A glutamine on one strand of the target, a bacterial barstar (barnase inhibitor) domain-containing protein, offers the starting nanobody both a hydrogen-bonding amide and a surface for aromatic rings to lean on.

Target: MKKSQVFNYYENSTGLPQGGDTTFVGVLPCGISDLDGLFDALSSTLSLPEYFGANWNALSDCLRDFHWLKEVIIVLVHEEVPRLPGDDLWEYLDILCECIKDWGGSEEHQFRVMFPEHGRQQISDILD

Starting nanobody: EVQLVESGGGLVQAGGSLRLSCVASGITISTHDLAWYRQPPGNERDWVATIGPTVTFYADSVKGRFTVSRDNAKNTLYLQMNSLEPEDTATYYCWDADTRIWGQGTLVTVSS

Computed backbone of the complex, before any changes:
């Protein structure tokens, strides 16, 4: 299975989940163009803990932990593919893929990541 | 006390169809987030589909071929699998997010 296939792709807002007792939904907005912006948005969107160090290793650790969230299913929705330089975008997407897979079969949480359908080809070109 | 029991697995030819059932007992699932997962032989357990009270999601690899549904009167979750491929060979598990309980699994084998 191609790495890009671990993500979900949506056409419009009717395909997006709503938060509830068991599901946390965080929405990462449009307009992210550098790493500082990405980490700030992720911290706010996912309520990352104060010890989040704003680097790739810290992000990977947080996305494999989620202990501060009570919900079982954690969904990260992107309004667009972040407009990062290619190496940074690859690193972000790769971390997301690995973290999704690490949660497979867990009783604590499940992690899902969504992108707009129009971003599918860009993501596939980078990861596959 | 609380159980999820899958059934409907078996051997099927590529291009064929199967319907899996997951019957819940000891809980009422009508408002729960429920999911199907699958574990291919020798591999990790992969997410297949989730059905909540209002929204249903599918893994990209099964979109258009699989349909998840819920019959609240029978306290049962279904997975309709069409256009089956050898890569769909796996043990299929149902899962209830509200209770974090897994079923025991039902084996689906798709032969070429």
């Amino acid at each position: 299975m191609k790495k890009s296939q671990v993500f979900n792709y949506y056409e419009n807002s009717t395909g997006l989940p709503q938060g509830g007792d068991t599901t946390f939904v965080g929405v990462l907005p449009c307009g992210i163009s550098d790493l500082d912006g990405l980490f700030d948005a992720l911290s706010s969107t996912l309520s990352l803990p104060e010890y989040f160090g704003a680097n790739w290793n810290a992000l990977s650790d947080c996305l494999r932990d989620f202990h501060w969230l009570k919900e079982v299913i954690i969904v990260l929705v992107h309004e667009e593919v972040p407009r990062l330089p290619g190496d940074d975008l690859w690193e972000y997407l790769d971390i997301l893929c690995e973290c999704i897979k690490d949660w497979g079969g867990s009783e604590e949480h499940q992690f899902r990541v969504m992108f707009p359908e129009h971003g599918r080809q860009q993501i596939s070109d980078i990861l596959d | 006390e609380v159980q999820l029991v899958e059934s409907g697995g078996g051997l099927v030819q590529a291009g064929g169809s199967l319907r899996l059932s997951c019957v819940a007992s000891g809980i009422t699932i009508s408002t729960h987030d429920l999911a199907w997962y699958r574990q291919p032989p020798g591999n990790e357990r992969d997410w297949v589909a989730t059905i909540g009270p209002t929204v249903t999601f599918y893994a990209d690899s099964v979109k258009g071929r699989f349909t998840v549904s819920r019959d609240n009167a029978k306290n049962t979750l279904y997975l309709q699998m069409n256009s089956l491929e050898p890569e769909d060979t796996a043990t299929y598990y149902c899962w209830d997010a509200d209770t974090r309980i897994w079923g025991q699994g039902t084996l689906v084998t798709v032969s070429s």

All structures and changes in binding here are computed predictions, not experimental observations. Numbering runs sequentially along each chain, without an antibody scheme, and every mutation is in the binder.

That glutamine is target Gln110, which meets binder Tyr37 and Trp95. The target site also includes nonpolar Val72, Ile73 and Pro17, and polar Thr22 and Thr23.

## Mutant 1

Problem: What happens when Asp33Thr in CDR1, Phe57Met in CDR2 and Asp98Tyr in CDR3 come together?

Solution: The mutant ranks lower than the start. Asp33 originally hydrogen-bonds to target Thr22 and Thr23, Phe57 rests on target Pro17, and Asp98 meets Thr22. The mutant cannot be placed reliably, so its contacts are unknown and no single mutation can be blamed.

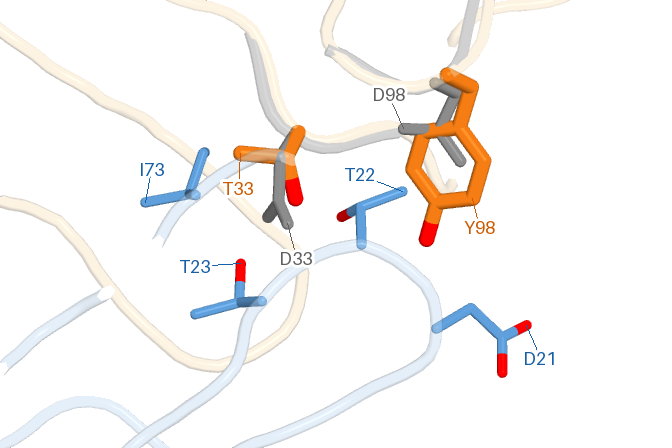
Asp33Thr and Asp98Tyr laid onto the earlier pose, with old side chains gray, new ones orange, and target Asp21, Thr22, Thr23 and Ile73 blue. Only one of the repeated predictions is pictured each time, with dashes for its possible hydrogen bonds; a bond that most other predictions lack is treated as absent in the text.

## Mutant 2

Problem: How does Asp33Pro fare alone?

Solution: It scores far below the start, with no dependable binding geometry. Proline lacks the carboxylate available to bond with the target threonines and also constrains the backbone; either could explain the loss.

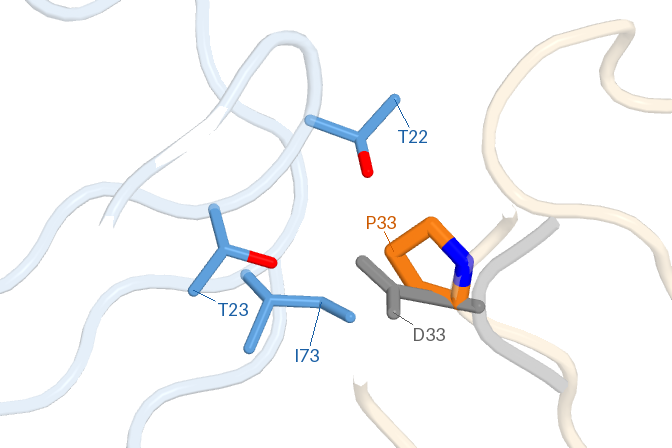
Asp33Pro beside target Thr22, Thr23 and Ile73.

## Mutant 3

Problem: What does Ala97Val do in CDR3?

Solution: The modelled interaction gets much stronger, and this becomes the working design. Alanine reaches only target Ile73, whereas valine also reaches Thr22 and Val72. Its branched hydrocarbon probably fills this largely nonpolar patch better.

The whole pose shifts too. Binder Thr50 gains a hydrogen bond to target Gln110, and binder Thr54 gains one to the backbone of target Leu16. Binder Tyr37 moves its packing from target Gln110 to Gly105 and loses its bond to target Arg112.

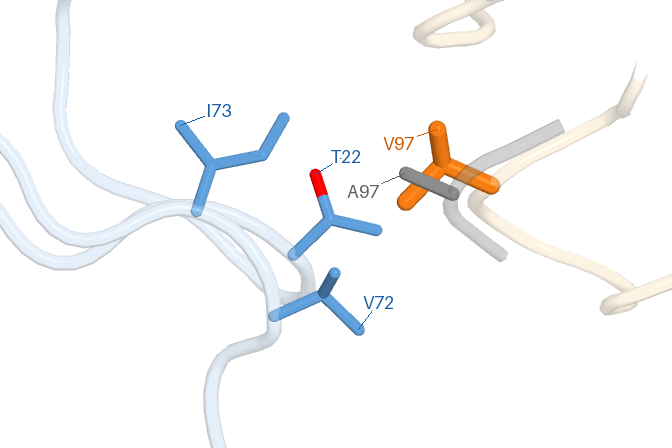
Ala97Val with target Thr22, Val72 and Ile73.

## Mutant 4

Problem: What follows from adding Thr31Asn in CDR1 with Gly52Leu and Thr54Asn in CDR2?

Solution: The mutant ranks far higher, and all three mutations join Val97 in the working design. Position 31 has no steady contact before or after. Leu52 grazes target Pro17, Thr23 and Ile73, where glycine makes no lasting contact, and Asn54 keeps the bond to the target Leu16 backbone. Binder Trp47 gains packing on target Gln110, while binder Asp33 releases Thr23 and Ile73. These modest changes do not readily explain so large a gain, and no mutation can take sole credit.

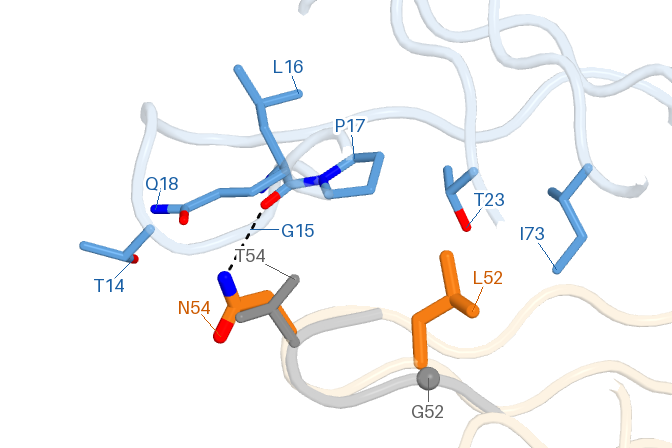
Thr54Asn and Gly52Leu near target Leu16, Pro17, Thr23 and Ile73.

## Mutant 5

Problem: Does Thr56Val, replacing a hydroxyl with a methyl in CDR2, matter?

Solution: It is predicted to be neutral and is not kept. Both residues hydrogen-bond to target Asn8 through their backbone, which probably makes the hydroxyl dispensable.

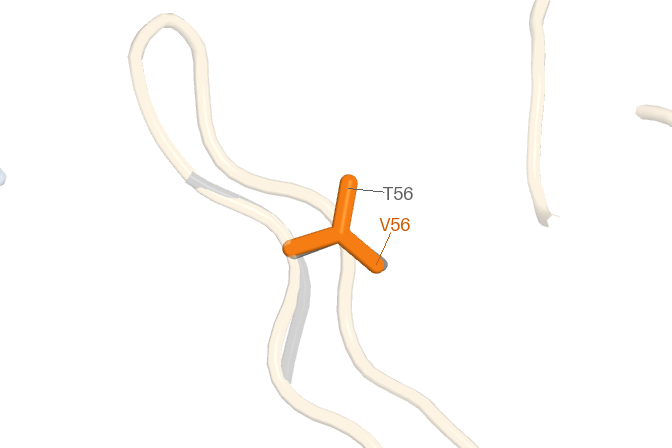
Thr56Val, with no target residue close enough to draw.

## Mutant 6

Problem: How do Thr50Val and Leu52Tyr in CDR2 combine with Val97Tyr?

Solution: They are predicted to weaken binding greatly, and no reliable pose emerges. Position 50 loses the hydroxyl suited to target Gln110, and the tyrosines may crowd the surface around target Ile73.

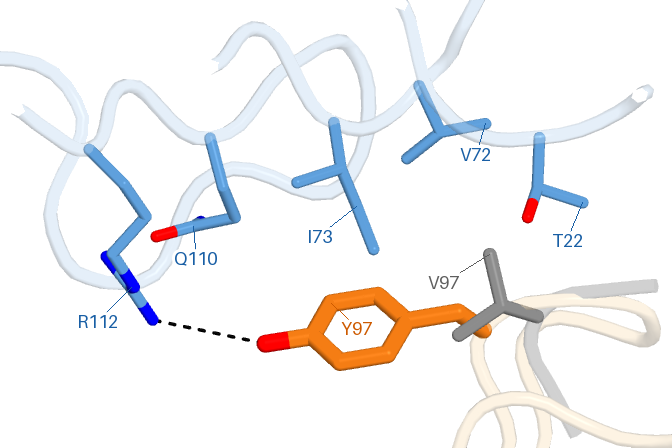
Val97Tyr among target Thr22, Val72, Ile73, Gln110 and Arg112.

## Mutant 7

Problem: Where do Phe57Tyr, Val97Pro and Asp98Trp leave the binder?

Solution: It scores far below the working design, in which Phe57 now lies against target Asn8, Val75, Arg112 and Met114. A hydroxyl there, or a reshaped CDR3 beside target Thr22, could be disruptive, but the mutant's placement is too uncertain to tell.

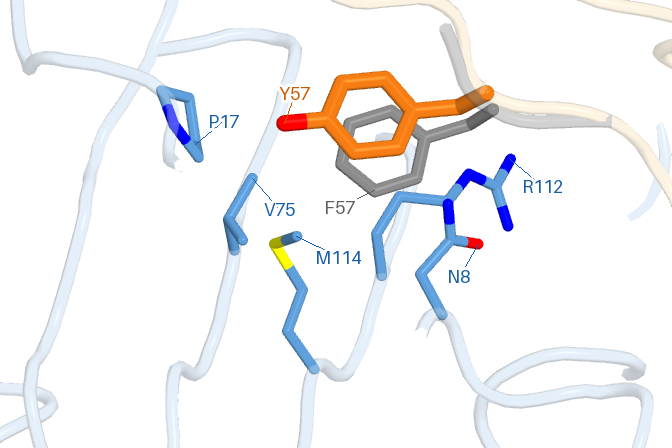
Phe57Tyr laid onto the earlier pose, with target Asn8, Pro17, Val75, Arg112 and Met114.

## Mutant 8

Problem: What is the effect of Trp95His in CDR3?

Solution: The modelled interaction gets weaker. Tryptophan presses against target Val72 and Glu107, while histidine holds no steady contact, presumably because its smaller ring cannot span the gap. Binder Trp47 also leaves target Gln110, and binder Asp33 regains its earlier contacts without making up the loss.

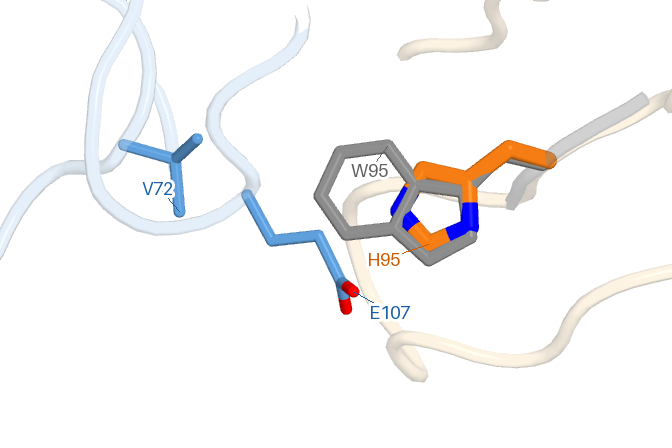
Trp95His beside target Val72 and Glu107.

## Mutant 9

Problem: What comes of removing a side chain with Asp98Gly?

Solution: The mutant ranks about level with the working design, which keeps Asp98. Packing on target Thr22 fades to a light touch, while binder Asp33 recovers its bond to target Thr23. Either the side chain contributes little or the changes offset each other.

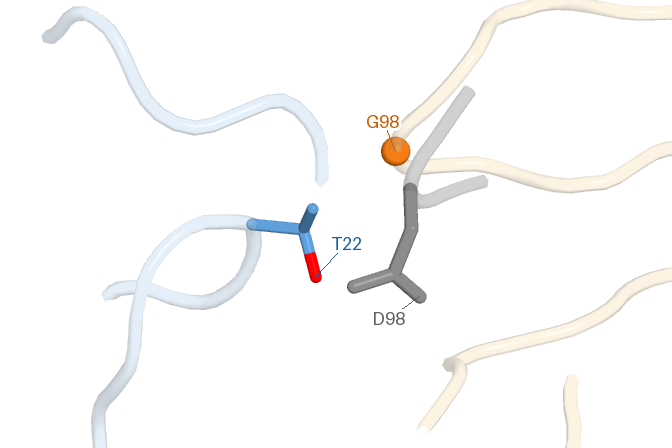
Asp98Gly next to target Thr22.

## Mutant 10

Problem: How does the interface respond to Phe57Asp, Trp95Lys and Val97Leu?

Solution: The set is predicted to be strongly deleterious, and it yields no trustworthy pose. Charges replace the rings covering target Val75, Met114 and Val72. Burying charge there is likely costly, although leucine may also fit poorly.

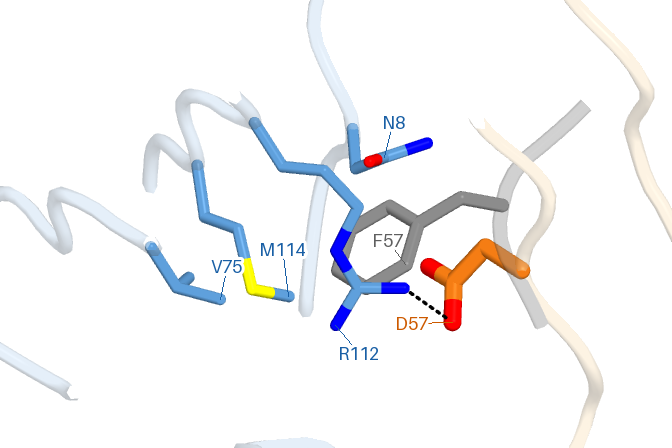
Phe57Asp with target Asn8, Val75, Arg112 and Met114.

## Mutant 11

Problem: What about Phe57His with Val97Leu and Arg100Tyr in CDR3?

Solution: This mutant ranks far lower, and its contacts cannot be assigned. Arg100 normally hydrogen-bonds to the backbone of target Glu107. Tyrosine may fail to copy that bond, and the other mutations may disturb nonpolar packing.

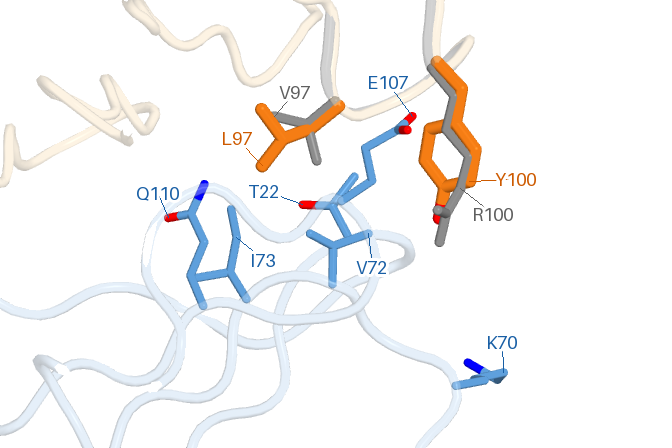
Arg100Tyr and Val97Leu laid onto the earlier pose, near target Thr22, Val72, Ile73 and Glu107.

## Mutant 12

Problem: What does reversing a charge with Asp33Arg do?

Solution: It is predicted to weaken binding sharply, leaving no settled pose. The short aspartate hydrogen-bonds to target Thr22. Arginine, like proline earlier, probably cannot accept that bond, and it needs much more room.

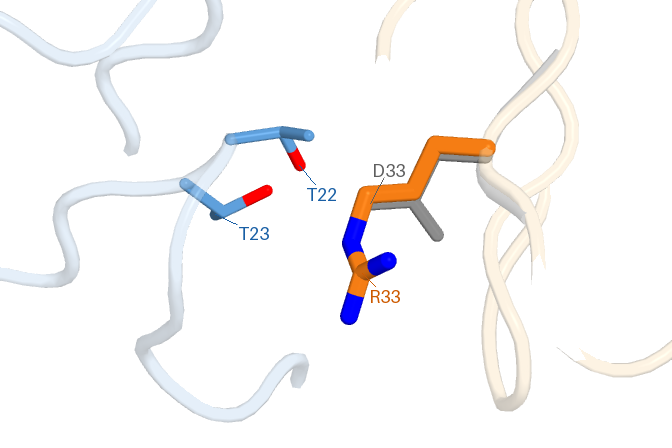
Asp33Arg laid onto the earlier pose, beside target Thr22 and Thr23.

## Mutant 13

Problem: How do Asp33Asn, Phe57Gly and Val97Ile perform together?

Solution: They score far below the working design, with no convincing placement. The changes facing target Thr22 are chemically mild, whereas glycine removes the whole ring from target Val75 and Met114. That makes Phe57Gly a plausible but unproven cause.

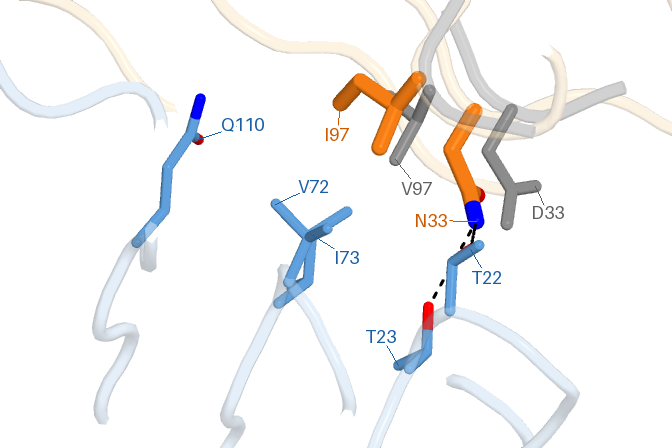
Val97Ile and Asp33Asn near target Thr22, Thr23, Val72 and Ile73.

## Mutant 14

Problem: What results from Ala35Gly in CDR1, Asn54Arg and Val97Asn?

Solution: The modelled interaction gets much weaker. Gly35 gives up a faint contact with target Gln110, and Arg54 merely brushes target Thr14 and Leu16, losing the backbone bond. Asn97 retains target Thr22 but loses Val72 and Ile73, suggesting that an amide suits those hydrocarbons poorly. Binder Trp95 also slips off Val72.

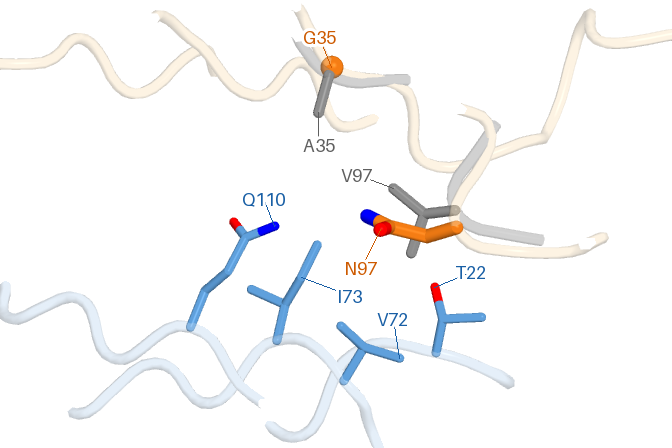
Val97Asn and Ala35Gly with target Thr22, Val72, Ile73 and Gln110.

## Mutant 15

Problem: Where does a mutant with Thr50Ala, Phe57Leu and Val97Trp rank?

Solution: Far lower, and its orientation is unresolved. Alanine has no hydroxyl for target Gln110, leucine offers no flat ring to the patch around target Val75, and tryptophan may overfill valine's space.

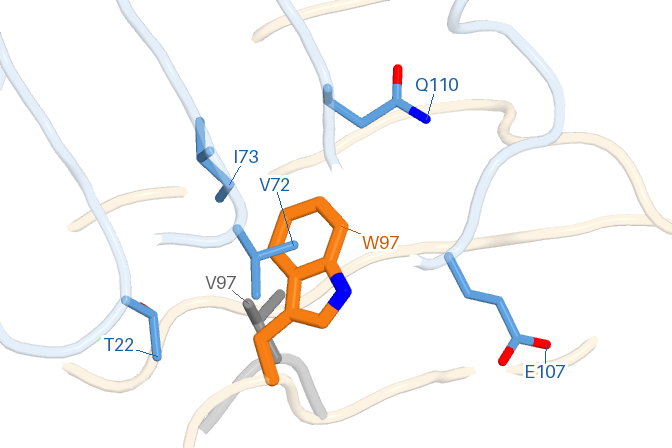
Val97Trp among target Thr22, Val72, Ile73, Glu107 and Gln110.

## Mutant 16

Problem: What do Asp33Thr, Thr50Ser and Phe57Tyr do together?

Solution: They are predicted to be highly deleterious. In a shifted pose, Thr33 only skims target Thr22, Ser50 bonds to target Arg112 instead of Gln110, and Tyr57 leaves the patch around target Val75 for Pro17. Binder Asn54 also loses its bond to target Leu16. Small chemical changes can evidently rearrange a whole modelled interface.

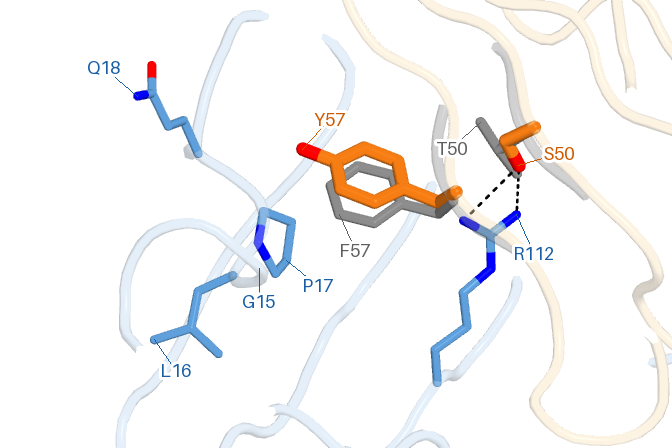
Phe57Tyr and Thr50Ser, with the old binder laid onto the new pose, near target Leu16, Pro17 and Arg112.

## Mutant 17

Problem: How does Val55Gly in CDR2 fare alongside Phe57Met and Asp98Leu?

Solution: The trio scores far below the working design and cannot be positioned with confidence. Glycine removes the side chain resting on target Pro17, and flexible methionine may cover the ring's patch poorly. The effect of leucine beside target Thr22 is unknown.

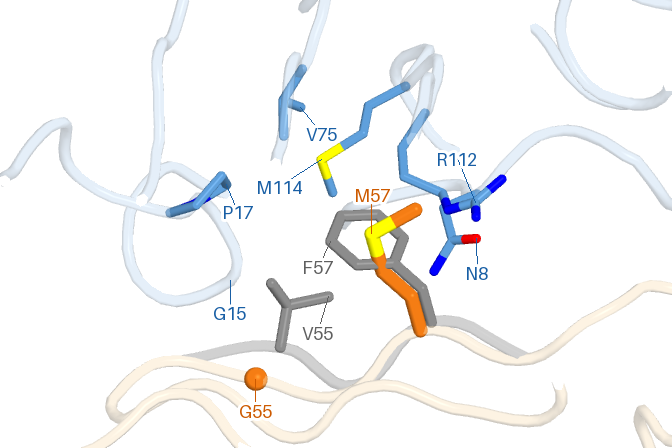
Phe57Met and Val55Gly laid onto the earlier pose, with target Asn8, Pro17, Val75, Arg112 and Met114.

## Mutant 18

Problem: What does Thr50Ala do by itself?

Solution: It is predicted to weaken binding. The hydrogen bond to target Gln110 disappears, as does the one from binder Tyr37, and binder Val97 loses target Ile73. New contacts with target Thr23 and Arg112 do not compensate, suggesting that threonine helps seat the surrounding interface.

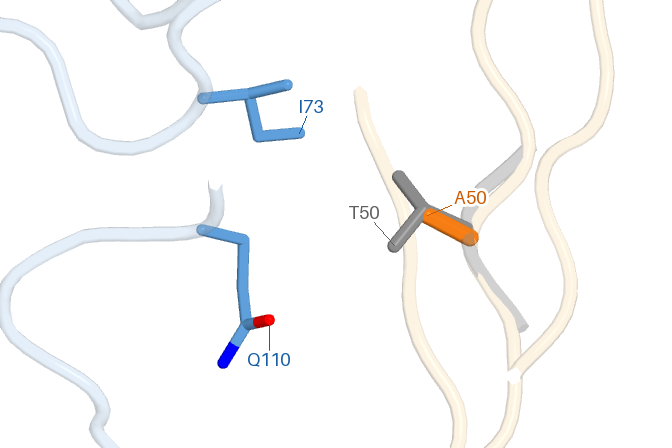
Thr50Ala beside target Ile73 and Gln110.

## What the target wants

The best design is mutant 4, which carries Thr31Asn, Gly52Leu, Thr54Asn and Ala97Val and ranks far above the start.

Final nanobody: EVQLVESGGGLVQAGGSLRLSCVASGITISNHDLAWYRQPPGNERDWVATILPNVTFYADSVKGRFTVSRDNAKNTLYLQMNSLEPEDTATYYCWDVDTRIWGQGTLVTVSS

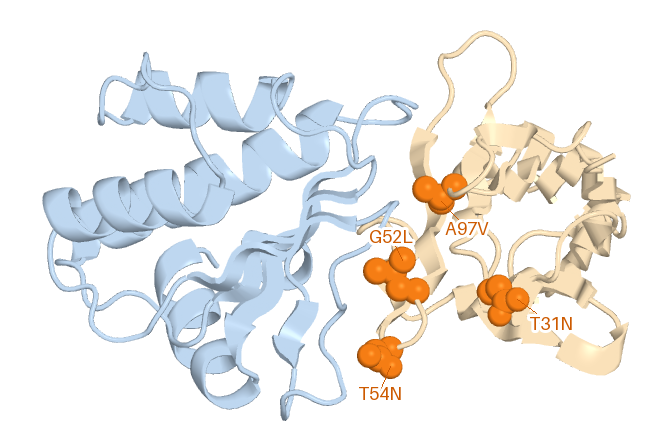
The final complex, with the target pale blue, the binder pale orange and side chains that differ from the start as orange spheres.

The predictions favor a compact, branched nonpolar residue at binder position 97, valine, against target Thr22, Val72 and Ile73, with the broad ring of binder Trp95 on target Val72 and Glu107. They also favor short hydrogen-bonding side chains: binder Asp33 for target Thr22, and binder Thr50, alongside Tyr37, for target Gln110.

Binder Asn31, Leu52 and Asn54 are favored as a group. Phe57 appears to suit the patch around target Val75 and Met114, though it is never mutated alone. Binder positions 56 and 98 tolerate valine and glycine, respectively.

The predictions argue against proline or arginine at 33, histidine at 95 and alanine at 50. Larger or polar residues at 97, proline there, and replacements for Phe57 also look best avoided, although that evidence comes only from combined mutations.